Designing a minibinder against an abalone universal stress protein

The target is a PHOS32-like universal stress protein from Haliotis, the abalone, and the sequence used here may be just one domain of it. The site combines a strand, the loop leading into it and the neighboring helices.

Target sequence: MNCCKVVFAADLSEHSDYAFHWYIENFHRPENKVIVATCPEYSVGSGDSSPARIEEMILEVNGKTEQLKAKYLEEMNKYGVTGEVMVLDDHKPGQAICELVKKMDATFVVTGTRGHGKIRRTILGSVSDYILHHSQAPVLVCRHKSGDKHKPSH

Starting binder, 76 residues long: SFRERLLRALAEFRERAKPYPEVIQSEVVPNPQSAAVIIDPNPEPAEGESEEEYERLKAEIIELIYQLIARVRALQ

Predicted starting complex, target first:
């Protein structure tokens, strides 16, 4: 298997950060092209928010989106990861990511979470859950491990 | 059918991964409208497993996962 087109479903959570570093350290191959994809969510209130509050929320989301772009671009450059960061403009983030996977003919998707299984699936964000059920490409779900247990201390 | 071939490929992957029962957990979400395959590539290390043994098994599991991905893509 030669060149993989990888979609990394990213947000600012520590699970996403853990998954990205795991991918770089363990799974990434130099020939892979990685698209770090994020779809900002705008939680516009259903009529209880003033225009000024709505503007503040939009600015906050946009600021976090720029923070995410800068973070992942810097890390991709630091680790020599070929690819880009894409901000998807859609009201349904999971659907937007799955449509990107289809449009790019991605080889696989990577996302982060705290666990798996029935109980642990309820811990998944709605975005990750949508991707798991609708992606046409295989989805690697990298659990954020409490991995202290495999390293002997002292 | 595609789905039947996918399920066969996943069954074969699980059989090849059996030597690492505490290190690999892979999940398949059976969704008839999706070809999504869910893989947990980062399982907890087994009790008493040395760091060297865990890293070796992880590398082998990662190679198996890449082979599975290639097989799934070939089915499509």

The binder's second strand pairs with the target strand around V139 and V141, while its second helix lies across the target's N26, F27, F108 and P138. All structures and outcomes here are model predictions, so experiments could tell a different story. Each round edits the binder and compares the result with the best design so far.

Round 1. E55M, K58I and Q76E together rank far worse. The variant has no reliable pose, so only the old contacts offer clues. K58, on the second helix, hydrogen bonds to the target's N26, which an isoleucine side chain cannot do. Q76, at the binder's tip, bonds to the backbone of target Q136, while E55 has no steady partner. Either lost bond could matter.

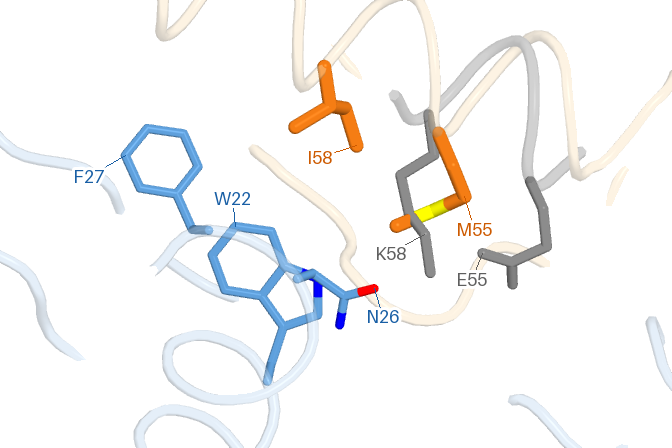
K58I and E55M laid onto the earlier pose near W22, N26 and F27, with old side chains gray, new ones orange and target residues blue. Dashes in these pictures mark polar contacts in a single prediction; the text counts only contacts that most of the models share.

Round 2. With S34P, the modelled interaction gets weaker. Serine at the start of the second strand hydrogen bonds to the target backbone at H133 and S135. Proline, with neither a hydroxyl nor a backbone NH, only rests against target Q136 and A137. Losing those polar links probably explains the drop.

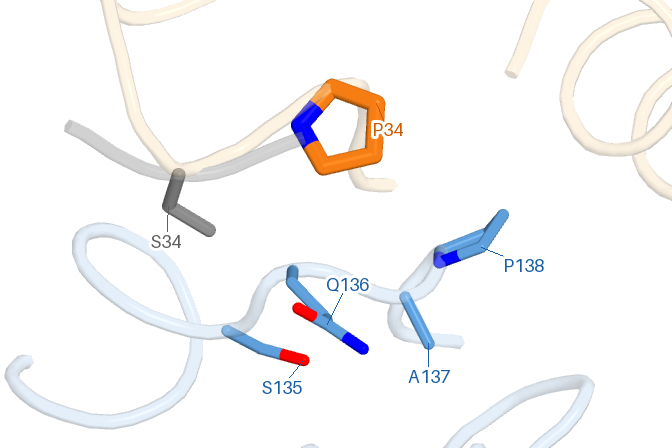
S34P with target S135, Q136, A137 and P138, the old binder laid onto the new pose.

Round 3. The combination of V29T, E55D and E63R is computed to be favorable, and all three edits are carried forward. The contacts do not explain why. T29, on the first strand, only grazes the target's L132 and H133, and D55 has no steady partner. R63 gives up the salt bridge that E63 made with target R29, so that pairing appears dispensable.

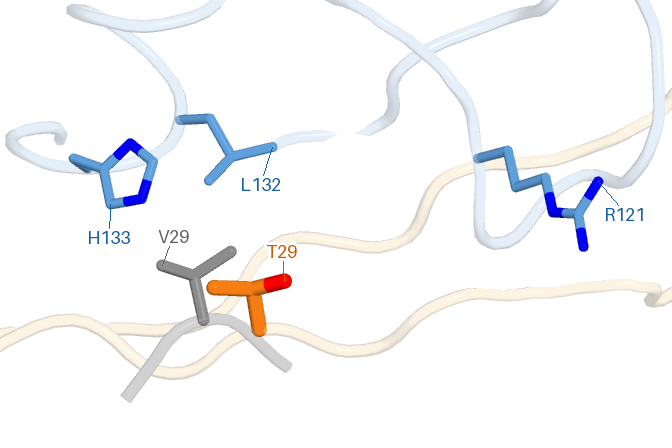
V29T beside the target's R121, L132 and H133.

Round 4. E27D, K58R and R73E give a variant expected to be a much weaker binder, with no dependable pose. R73, late in the second helix, forms a salt bridge with the target's D105 and bonds to the backbone of A106. Glutamate there would put like charges together, a plausible cause. However, K58R also alters the residue bonding to target N26, and E27D shortens one that skims R120.

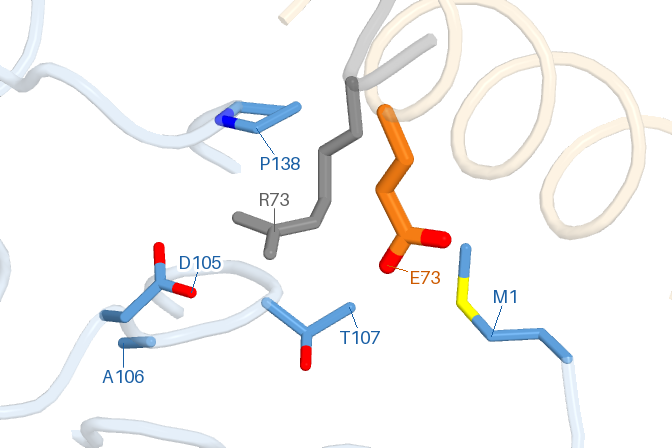
R73E laid onto the earlier pose near target M1, D105, A106, T107 and P138.

Round 5. E27D, I39E and P41V rank worse. In the best design so far, the second strand sits further along the target than it did at the start, with I39 pairing with V141 and R143 and covering W22 and L140. Glutamate suits that greasy patch poorly. The pose shifts, V41 takes over the patch, and binder V37 loses its backbone bond to target V139. D27 still only brushes R120.

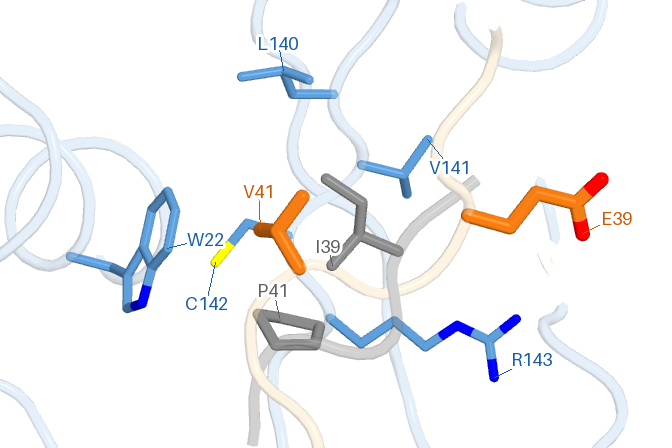
P41V and I39E with target W22, L140, V141, C142 and R143, the old binder laid onto the new pose.

Round 6. Q25R, A35Q and I69V are computed to be highly unfavorable. No trustworthy pose emerges. Beforehand, Q25 touches the target's I119, A35 pairs with the V139 backbone, and I69 nestles against F27, F108 and P138. A smaller valine might underfill that hydrophobic surface, and glutamine might crowd the strand pairing, but the effects cannot be separated.

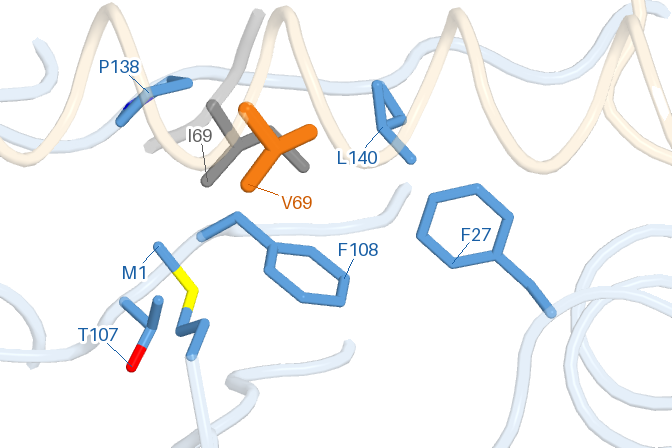
I69V laid onto the earlier pose among target residues including F27, F108, P138 and L140.

Round 7. S26Y, Q33N and P43E make the modelled interaction stronger, and this becomes the best design so far. In the loop after the second strand, P43 hardly reaches the target, whereas E43 lies against its Y18 and hydrogen bonds to it. A carboxylate is a natural partner for a tyrosine hydroxyl. N33 also settles against target Q136 and Y26 grazes I119, so the gain may be shared.

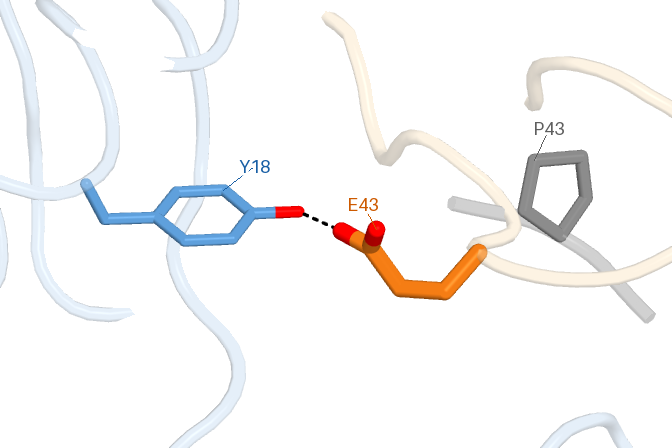
P43E with the target's Y18, the old binder laid onto the new pose.

Round 8. A much weaker binder is expected from P32L, I39Y and Y66Q. Y39 keeps the backbone pairing and the contact with target W22, but leaves L140 and C142. On the second helix, Y66 spans the target's F27, R29 and F108 and hydrogen bonds to N32; of these, glutamine keeps only F27. The pose shifts, and L32's closer contact with target H133 apparently cannot compensate.

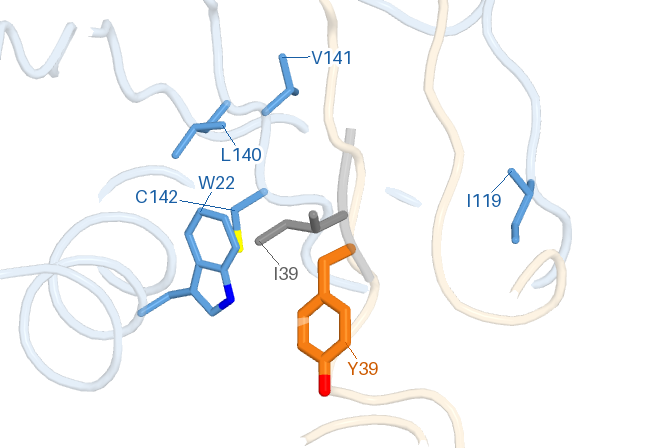
I39Y near the target's W22, I119, L140, V141 and C142.

Round 9. Y26H, A35E and P45I rank far worse. Neither H26 nor I45 holds a steady contact, and E35 keeps its backbone bond to the target's V139. Nearby, though, binder N31 and S34 lose hydrogen bonds to the target backbone at L132, S135 and A137. One possibility is that a longer side chain at 35 unsettles this end of the strand.

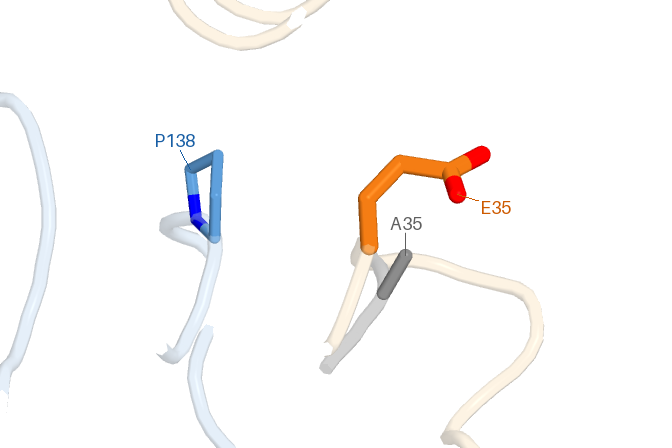
A35E next to the target's P138.

Round 10. N31I, A36R and P41T leave the modelled interaction about the same, and they are not kept. I31 loses asparagine's hydrogen bonds to the target backbone at L132 and S135, while T41 adds bonds to the backbone of R143 and still touches W22 and C142. R36 lies against target L132 and V141, and binder I38 loses some packing. Gains and losses may cancel.

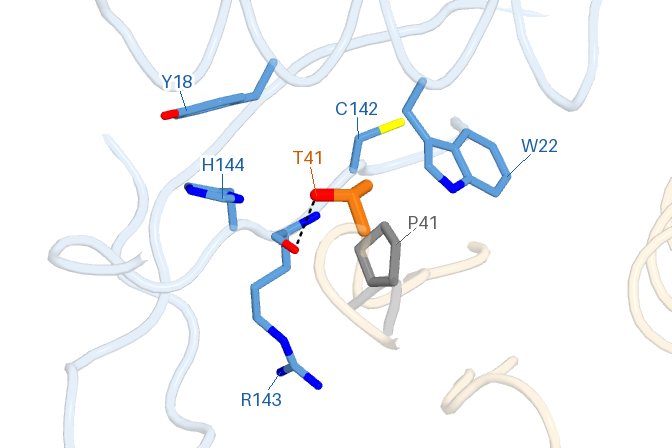
P41T among the target's Y18, W22, C142, R143 and H144.

Round 11. E44K ranks about level with the best design so far, which stays in place. This loop glutamate only skims H150 and K151 in the target's tail, and lysine finds no steady partner. Charge here seems to matter little, probably because the position lies at the fringe of the interface.

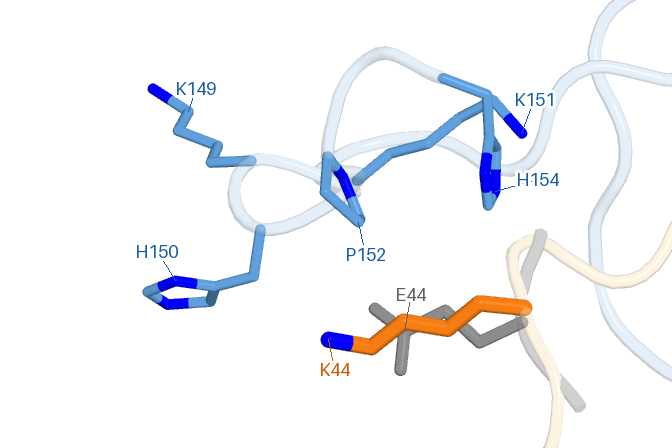
E44K near the target's tail, including K149, H150 and K151.

Round 12. I38F, N42M and Y66N are computed to be unfavorable. In a shifted pose, F38 keeps the target's L132 and V141 but trades I119 and R143 for T122 and L124. M42 has no steady contact. N66 still touches target F27 but loses R29, N32 and F108, much as glutamine did, again suggesting a need for tyrosine's reach.

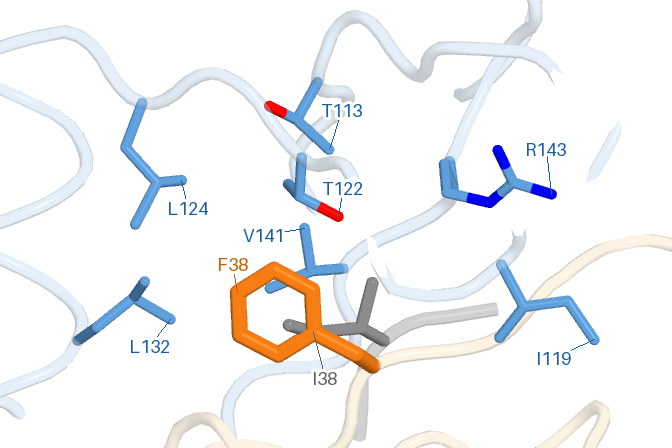
I38F among target residues including I119, T122, L124, L132 and V141.

Round 13. With A36L, P41F and Y66D, the modelled interaction gets far weaker. L36 touches the same target residues as alanine, and F41 keeps W22 but loses C142. D66 forms a salt bridge with target R29, yet abandons F27, F108 and N32 as the pose moves. A charge pair seems a poor substitute for the aromatic ring, although Y66 is never edited alone.

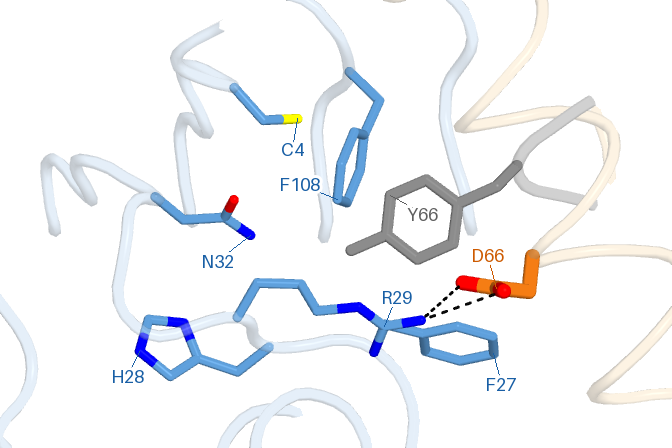
Y66D near target residues including F27, R29, N32 and F108.

Round 14. A35R on its own ranks far worse. The backbone bond to the target's V139 disappears, and arginine leans against Q136 instead. Binder N31 also loses its hold on target H133 and S135. Glutamine, glutamate and arginine at 35 all appear in much poorer designs despite their different charges, which suggests that size is the problem.

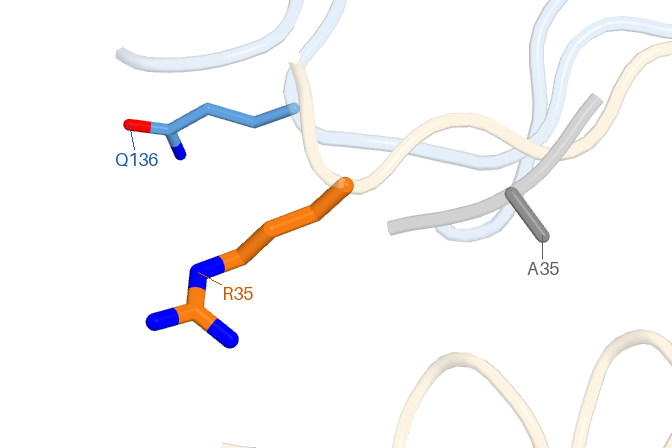
A35R with the target's Q136, the old binder laid onto the new pose.

Round 15. D40E is expected to give a stronger binder, and it is carried forward. Both acids form a salt bridge with the target's R143 and lie against K145, and glutamate actually drops a contact with I119. The contacts show no clear gain, but the extra methylene may let the carboxylate meet this basic patch more comfortably.

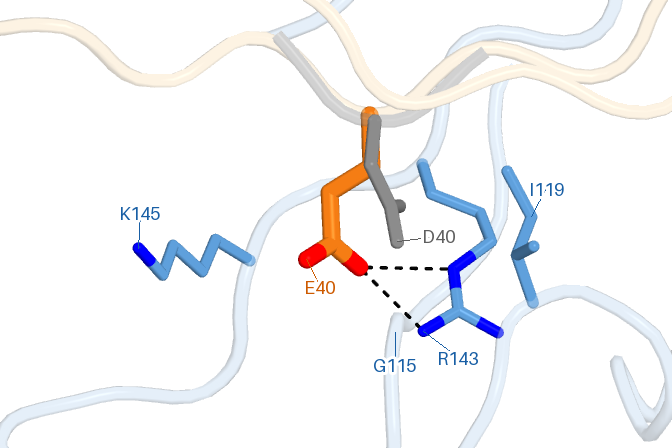
D40E beside the target's G115, I119, R143 and K145.

Round 16. I39E, E40I and P41Q rank worse. The strand slips by one residue, so I40 inherits I39's place on the target's W22, L140 and C142, while E39 bonds to T122. Q41 hydrogen bonds to target R143, but E40's salt bridge is gone, as is A35's pairing with V139. As in round 5, a hydrophobic neighbor fills in when 39 becomes charged, suggesting that this patch strongly prefers a nonpolar partner.

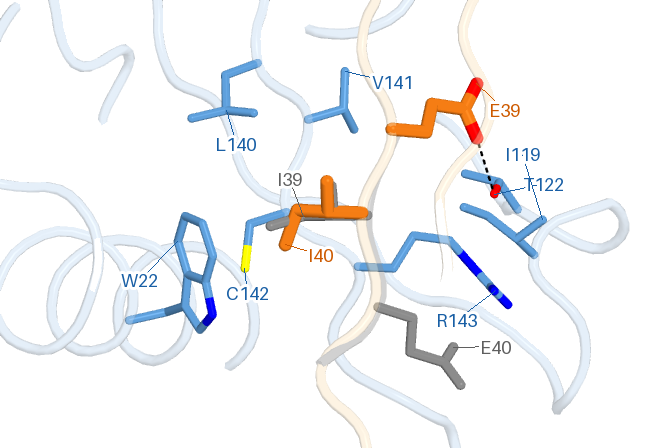
I39E and E40I near target residues including W22, T122, L140, C142 and R143.

The best design overall comes from round 15 and carries S26Y, V29T, Q33N, D40E, P43E, E55D and E63R. It ranks far better than the start, and its interface is predicted with confidence.

Final sequence: SFRERLLRALAEFRERAKPYPEVIQYEVTPNPNSAAVIIEPNEEPAEGESEEEYDRLKAEIIRLIYQLIARVRALQ

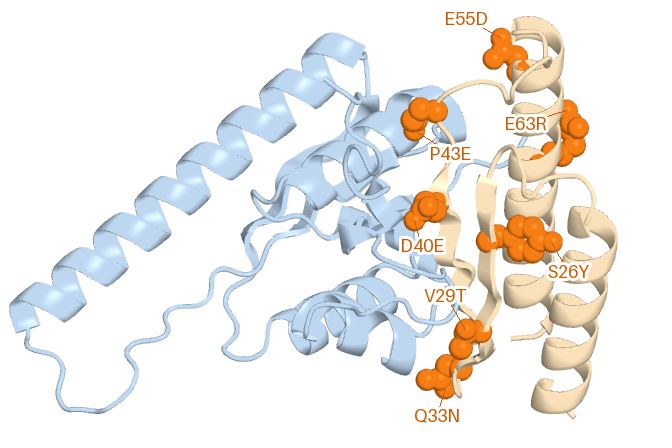
The final complex, with the target pale blue, the binder pale orange and side chains that differ from the start as orange spheres.

For this target, the predictions favor a binder strand whose positions 35, 37 and 39 pair with the backbone of V139, V141 and R143. They favor a small alanine at 35, isoleucine at 38 against target I119 and L132, and isoleucine at 39 over W22, L140 and C142. At the strand's ends, serine at 34 bonds to the target backbone, and glutamate is preferred to aspartate at 40, facing R143. A glutamate at 43 adds a link to target Y18.

On the helix, the favored design keeps I62, I65, Y66 and I69 around the target's F27, with Y66 and I69 also reaching F108. K58 bonds to target N26, and R73 pairs with D105. Support for these positions comes from contacts and grouped edits, so their individual weights are uncertain.

The predictions argue most directly against proline at 34 and a long side chain at 35. With less certainty, they also disfavor glutamate or tyrosine at 39, smaller polar replacements for Y66, and a negative charge at 73.